Researcher: The target is an HTH hxlR-type domain-containing protein from Hyphomicrobiales: MDQQLTPIQACSSREILEEISGKWSVMALTVLAYGPCRFNALKRSLEGISQKALTDTLRRLERNGLVERHVLATSPVGVEYELTELGLSAKSLYCALHQWTAENRTTIHEARERFDGRST

The starting minibinder is: PDPEISQAILERLKELAKQGYSFDEARAVARQILLDLGKVDPEYRFTEDELENVIANYMYQVAEYWQ

Modelled complex:
Amino acid sequence: MDQQLTPIQACSSREILEEISGKWSVMALTVLAYGPCRFNALKRSLEGISQKALTDTLRRLERNGLVERHVLATSPVGVEYELTELGLSAKSLYCALHQWTAENRTTIHEARERFDGRST
Amino acid sequence: PDPEISQAILERLKELAKQGYSFDEARAVARQILLDLGKVDPEYRFTEDELENVIANYMYQVAEYWQ
Repeated sequence: MDQQLTPIQACSSREILEEISGKWSVMALTVLAYGPCRFNALKRSLEGISQKALTDTLRRLERNGLVERHVLATSPVGVEYELTELGLSAKSLYCALHQWTAENRTTIHEARERFDGRST
Repeated sequence: PDPEISQAILERLKELAKQGYSFDEARAVARQILLDLGKVDPEYRFTEDELENVIANYMYQVAEYWQ
């Protein structure tokens, strides 16, 4: 079983990782894993995100084939965002990362406090 | 709603970007245009949530102008 990437493989994967793992990308994909969502509902779920940051995040995810934008025949015209089949295929990865951070939040904060508490 | 009004709004936003307005300044202009439309056309009288979604939809379509 090959357990490590070659340096060349790691370099060629970095561009894709940068496109799909931005500050808000993992969180947006996690919310959309629960179903299609309108922009404002997404924005409310991603507390603290600006409209520009969410717009940029969703356009990047759409450009990379992870999210699909659906224009609805409503009045006013509605738009929903939904994970593609490709976006859903990565769900376990984003959920595992989120779960790991939640489980280790206290340990990480304690390490940070020890680092920050080192005095001269 | 009206395709011609939608296209005019999008063109205005593109011009604002070319003139150096920020994303947020252009968003404020889009908001004001829609509020003004709501004064004369019941089809454009939105709740605050609807208005924000409509604005977001316009800004999404032109966001590349603020790279």

Modeller: Every structure and every effect on binding here comes from computational prediction, not from measurement.

Researcher: Does the binder replacement p.Ile55Phe enhance binding to the target?

Modeller: No, it is predicted to reduce binding. Ile55, in the binder's third helix, only grazes target Gln51, and the mutant has no reliable pose, so the contacts leave the loss unexplained. The starting design remains the template, meaning the best design so far, which changes only when a mutant beats it.

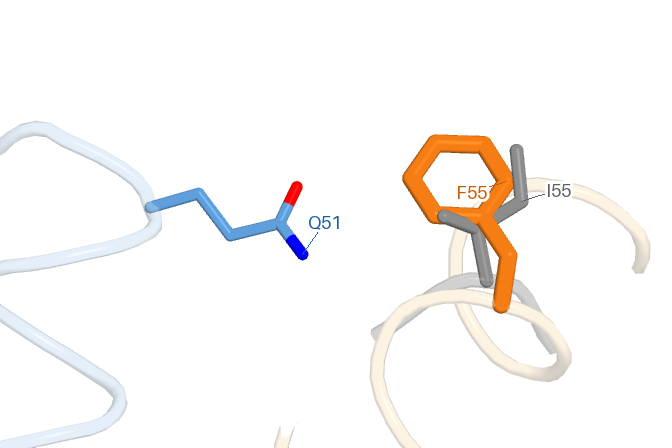
Binder p.Ile55Phe beside target Gln51, with the old side chain gray, the new one orange and the target residue blue. Throughout, dashed lines are the polar contacts of just the one model drawn; the text goes by what most predictions agree on, which may be fewer bonds.

Researcher: Is the p.Tyr60Val mutant a poorer binder than the template?

Modeller: Yes, a far poorer one in the prediction. Binder Tyr60, also in helix 3, lies against target Thr55, Leu58, Arg59, Arg69 and Tyr81. It hydrogen-bonds to target Glu62 and, through its backbone, to Arg59. The mutant cannot be placed with confidence, probably because valine is too short to fill that site and lacks the hydroxyl.

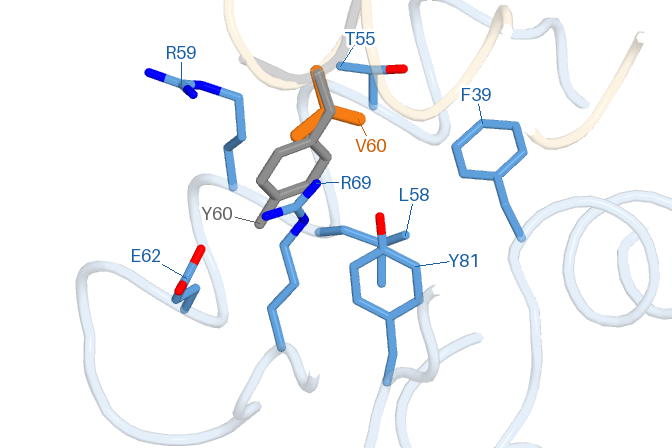
Binder p.Tyr60Val laid onto the template's pose, among target Phe39, Thr55, Leu58, Arg59, Glu62, Arg69 and Tyr81.

Researcher: Does p.Asn53Glu reduce the binder's affinity?

Modeller: No, predicted affinity increases, and the replacement joins the template. Asn53 in binder helix 3 rests on target Asn40 and hydrogen-bonds to its backbone. Glutamate keeps both contacts and also reaches target Arg38, packing against it and forming a salt bridge. The extra length and negative charge plausibly account for the gain.

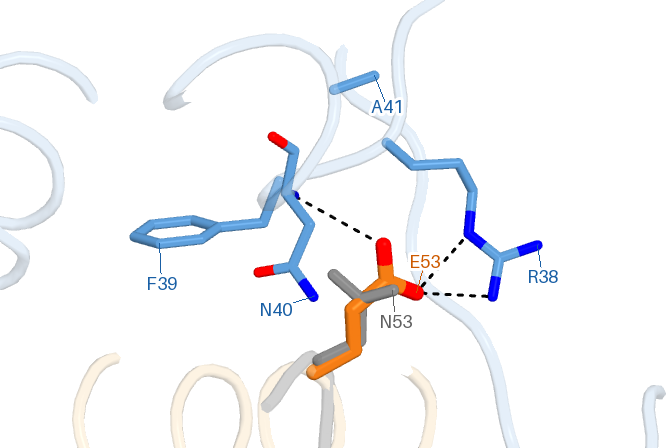
Binder p.Asn53Glu with target Arg38, Phe39, Asn40 and Ala41.

Researcher: If the template acquires p.Ala63Leu, which way does binding move?

Modeller: Sharply downward, the prediction says. Ala63 in binder helix 3 sits against target Arg59, and with leucine no dependable binding arrangement emerges. I infer that the gap fits a methyl group but not a bulky, branched side chain.

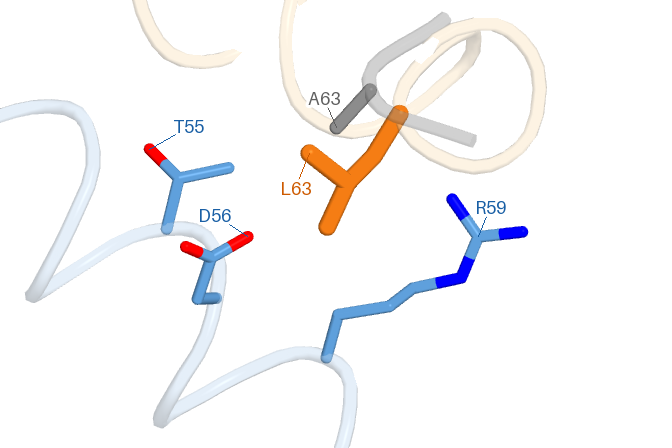
Binder p.Ala63Leu with target Thr55, Asp56 and Arg59.

Researcher: What's the binding verdict on p.Gln61Glu?

Modeller: Favorable: stronger predicted binding, so it is carried forward. Gln61 in binder helix 3 only brushes target Arg59 and Arg69, whereas glutamate forms a salt bridge with Arg69. The two side chains are nearly the same size, which points to charge as the cause.

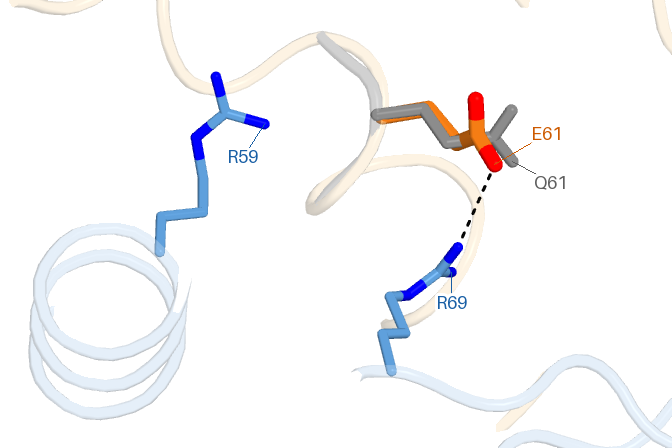
Binder p.Gln61Glu with target Arg59 and Arg69.

Researcher: Where does the p.Phe23Tyr mutant stand relative to the template?

Modeller: About level in modelled binding, so Phe23 stays. This ring in binder helix 2 leans on target Gln51 and Lys52. Tyrosine keeps the Lys52 contact and hydrogen-bonds to target Gln51 and Thr55, while binder Ala56 gains contact with Gln51. The new bonds may merely repay the cost of taking polar groups out of water.

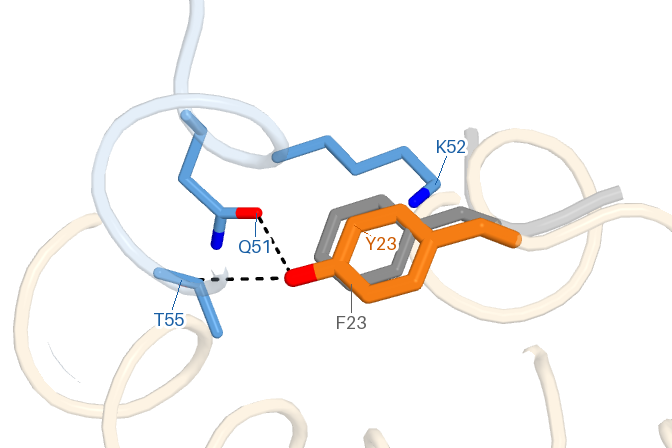
Binder p.Phe23Tyr with target Gln51, Lys52 and Thr55.

Researcher: Does p.Glu53Tyr enhance binding?

Modeller: No, it greatly reduces predicted binding, and the pose becomes uncertain. Binder Glu53 pairs with target Arg38 and hydrogen-bonds to the backbone of target Asn40. Tyrosine cannot form the salt bridge, but the earlier asparagine is also neutral and still docks, so the ring's bulk probably contributes.

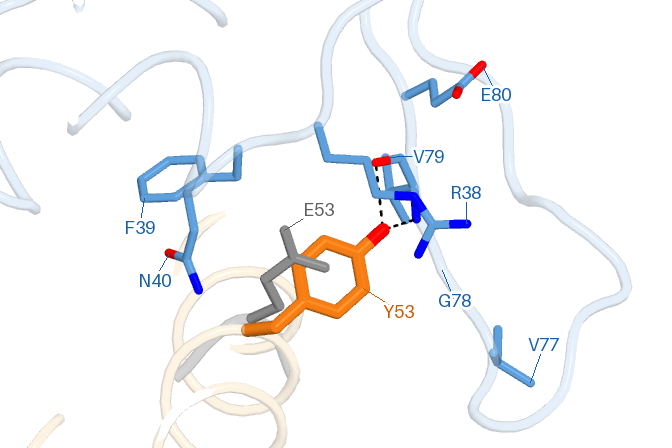
Binder p.Glu53Tyr with target residues including Arg38, Phe39, Asn40 and Val79.

Researcher: Is the p.Trp66Glu mutant a poorer binder than the template?

Modeller: Yes, it is computed to be poorer. Trp66, near the end of binder helix 3, makes only glancing contact with target Lys52. Glutamate finds no steady partner, although binder Phe23 gains contact with target Thr55. These small shifts do not explain the decline.

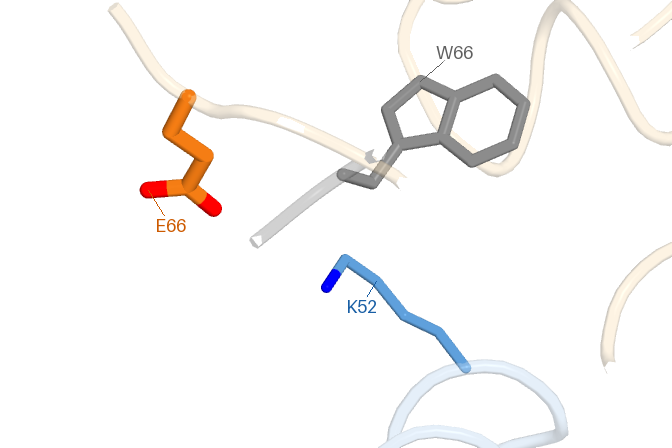
Binder p.Trp66Glu near target Lys52, with the old binder laid onto the new pose.

Researcher: Does p.Asp49Ile reduce affinity?

Modeller: Yes, predicted affinity falls steeply. Asp49 in binder helix 3 forms a salt bridge with target Arg44 and hydrogen-bonds to target Asn40 through both side chain and backbone. Isoleucine hardly meets Asn40, and binder Glu53 also loses its bond to that residue's backbone. A hydrophobic side chain here seems to undo a connected polar network.

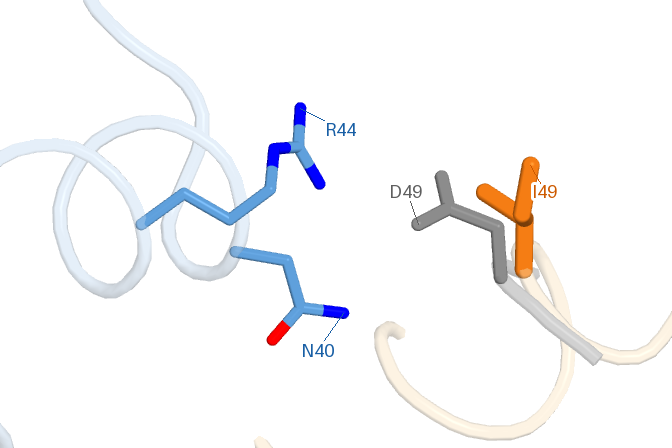
Binder p.Asp49Ile with target Asn40 and Arg44.

Researcher: Suppose the template takes on p.Tyr60Ala. Where does binding go?

Modeller: Far downward in the prediction, with no trustworthy pose. Alanine has neither the ring that fits among target Thr55, Leu58, Arg59, Arg69 and Tyr81 nor the hydroxyl for target Glu62. Alanine favors helices, so its failure alongside valine suggests that the problem is lost contact more than a weakened helix.

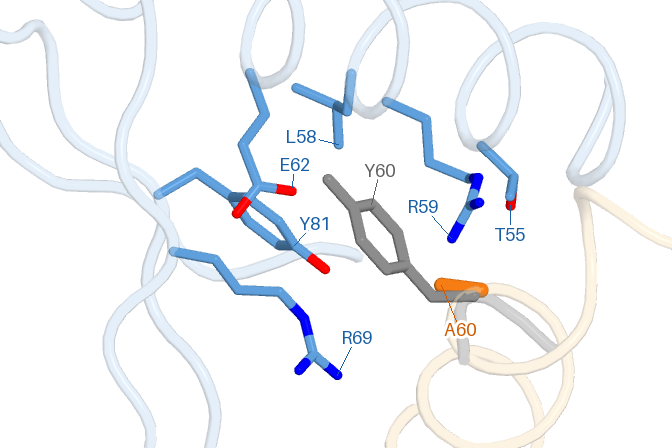
Binder p.Tyr60Ala laid onto the template's pose, among target Thr55, Leu58, Arg59, Glu62, Arg69 and Tyr81.

Researcher: What's the verdict on p.Asn57Asp?

Modeller: Unfavorable: weaker binding is expected. Asn57 in binder helix 3 rests against target Val79. Aspartate does too, and its backbone bonds to target Arg69. Elsewhere, binder Gln67 gains a hydrogen bond to target Asp56, but binder Phe23 and Val54 lose their packing against target Gln51 and Pro76, respectively. A charge beside hydrophobic Val79 may be costly and shift the fit.

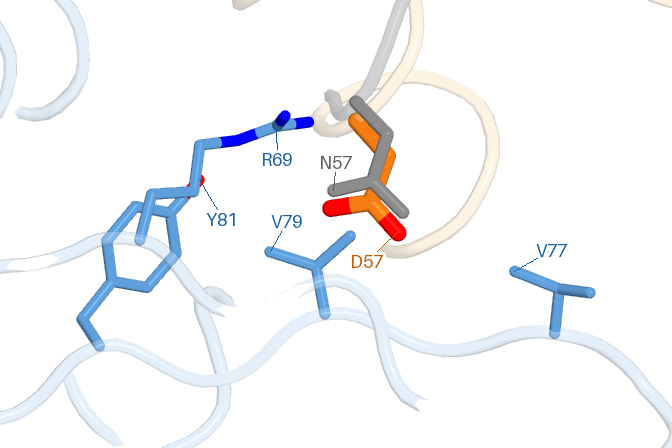
Binder p.Asn57Asp with target Arg69, Val77, Val79 and Tyr81.

Researcher: How does the p.Phe46Ile mutant compare with the template?

Modeller: It falls behind in predicted binding. Phe46, in a binder loop, lies against target Pro76, and so does isoleucine. The partner is unchanged, but a flat aromatic face often stacks well on proline, and a branched side chain probably matches it less closely.

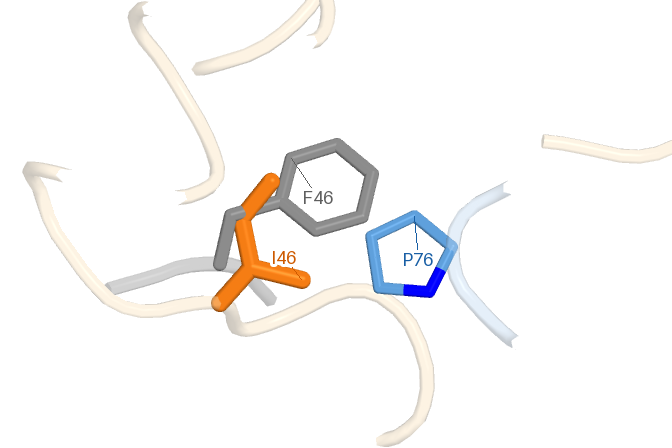
Binder p.Phe46Ile with target Pro76.

Researcher: Does p.Phe46Tyr enhance binding?

Modeller: No, modelled binding is essentially unaltered, and the template keeps Phe46. Tyrosine likewise covers target Pro76, and its hydroxyl gains no partner on the target. Together with the isoleucine result, this suggests that the aromatic ring is what counts.

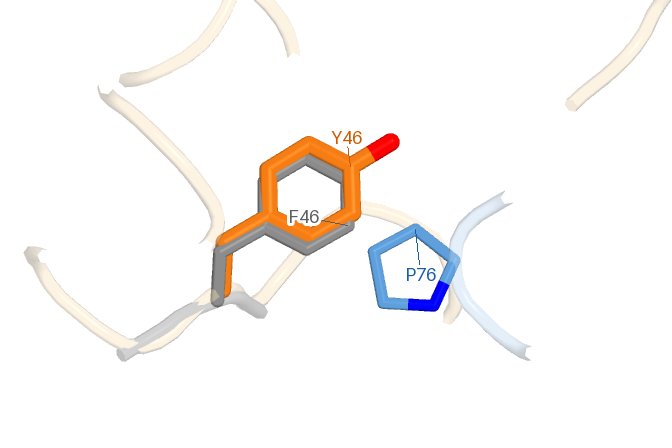
Binder p.Phe46Tyr with target Pro76.

Researcher: Is the p.Ala56Gly mutant a poorer binder?

Modeller: Yes, it is predicted to be much poorer, and its placement is unresolved. Ala56 in binder helix 3 nestles against target Phe39. Glycine removes the methyl group and makes the backbone more flexible, so lost hydrophobic contact, a less stable helix or both could be responsible.

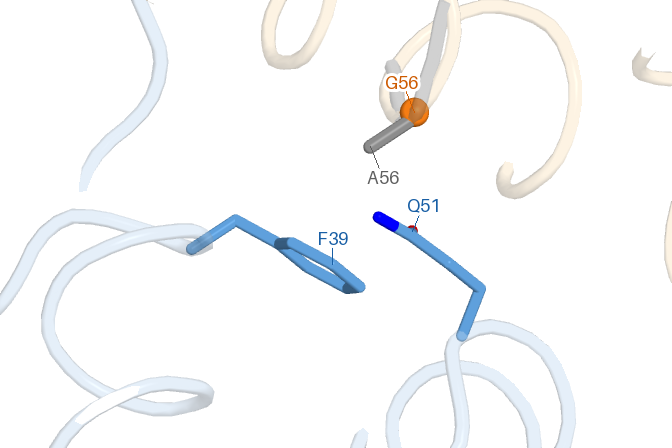
Binder p.Ala56Gly with target Phe39 and Gln51.

Researcher: Does p.Glu50Leu lower affinity?

Modeller: No, computed affinity seems steady, so the replacement is not kept. Glu50 in binder helix 3 touches target Pro76. Leucine does the same, and binder Pro1 now meets that proline too. The contact probably depends on side-chain carbons, which both residues supply, rather than on charge.

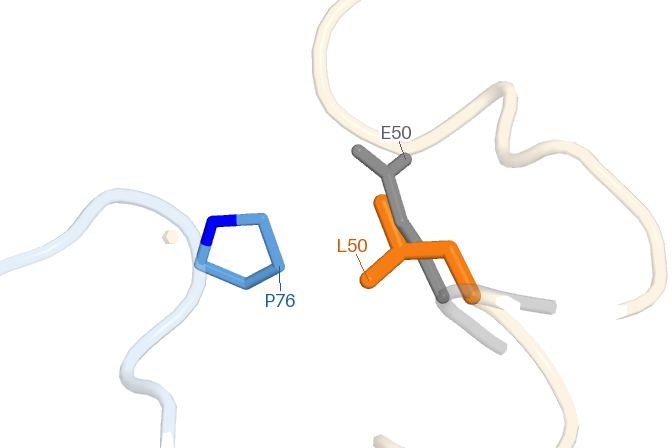
Binder p.Glu50Leu with target Pro76.

Researcher: With p.Glu61Asp in the template, which direction would binding move?

Modeller: Probably nowhere; the prediction stays flat, and binder Glu61 remains. Aspartate is one carbon shorter but still forms the salt bridge with target Arg69. The long, flexible arginine can presumably meet either acid, which supports charge as their advantage over glutamine.

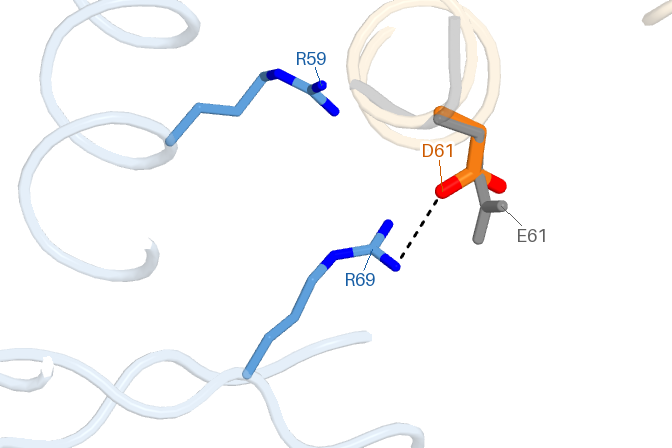
Binder p.Glu61Asp with target Arg59 and Arg69.

Researcher: What's the binding verdict on p.Arg27Asn?

Modeller: Favorable: binding is predicted to strengthen, and this mutant becomes the template. Arg27 in binder helix 2 simply lies against target Gln51, whereas asparagine hydrogen-bonds to it, and binder Ala56 gains contact with it too. Similar gains bring no benefit with p.Phe23Tyr, so removing a long, positive side chain near target Lys52 may also matter.

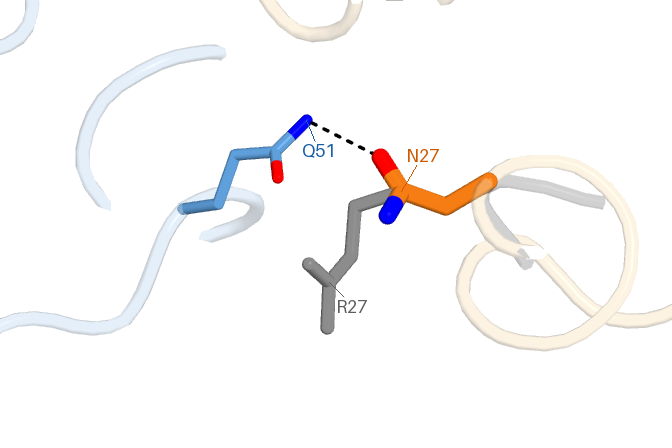
Binder p.Arg27Asn with target Gln51.

Researcher: Where does the p.Phe23Gln mutant stand against the template?

Modeller: Far behind in predicted binding. Binder Phe23 rests on target Lys52, and glutamine keeps that contact, so the contacts alone give no explanation. Since tyrosine is tolerated, an aromatic ring may be needed to cover the lysine's carbon chain or to support the binder's own fold.

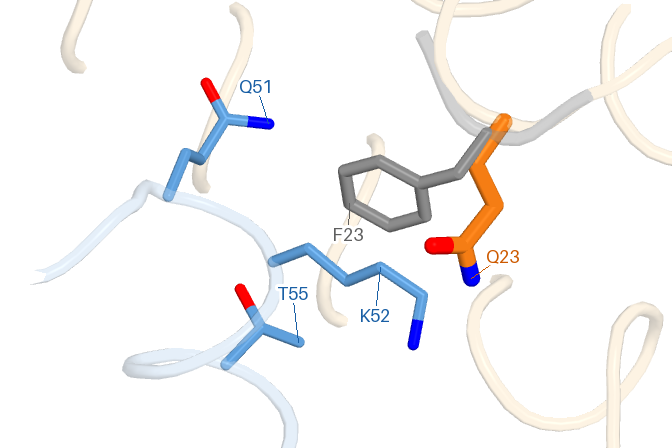
Binder p.Phe23Gln with target Gln51, Lys52 and Thr55.

Researcher: Which design is best overall?

Modeller: The one carrying p.Arg27Asn, p.Asn53Glu and p.Gln61Glu. It is predicted to bind far better than the starting design, and its interface is modelled with confidence. Its sequence is: PDPEISQAILERLKELAKQGYSFDEANAVARQILLDLGKVDPEYRFTEDELEEVIANYMYEVAEYWQ

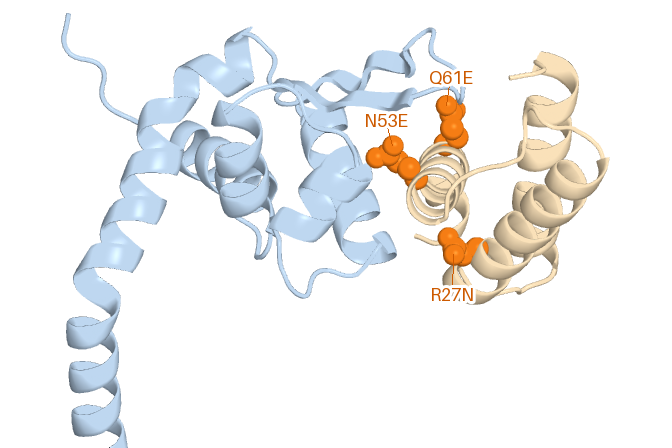
The whole final complex, with the target pale blue, the binder pale orange and the side chains that differ from the start as orange spheres.

Researcher: What does this target want from a binder?

Modeller: The predictions favor a helix that offers acidic side chains to the target's arginines: binder Asp49 to Arg44, Glu53 to Arg38, and either acid at position 61 to Arg69. The first two also hydrogen-bond to target Asn40. Binder Glu64 pairs with target Arg59, though no mutant tests it. On the same helix, they favor a large Tyr60 reaching target Glu62, flanked by small alanines at 56 and 63 against target Phe39 and Arg59.

Beyond that helix, they favor aromatic rings at binder positions 23 and 46, against target Lys52 and Pro76, and asparagine over arginine at 27, facing target Gln51. Binder position 50 accepts glutamate or leucine, while Ile55 and Trp66 are worth keeping despite their faint contacts.

In the binder, the predictions argue most strongly against shrinking Tyr60, swapping Asp49 for a hydrophobic residue or Glu53 for a bulky ring, placing glycine at 56 or leucine at 63, and losing the ring at 23. Losing the ring at 46 is also unfavorable. Added negative charge appears to help only where it finds a positive partner: the acids at 57 and 66 form no salt bridge, and both weaken predicted binding.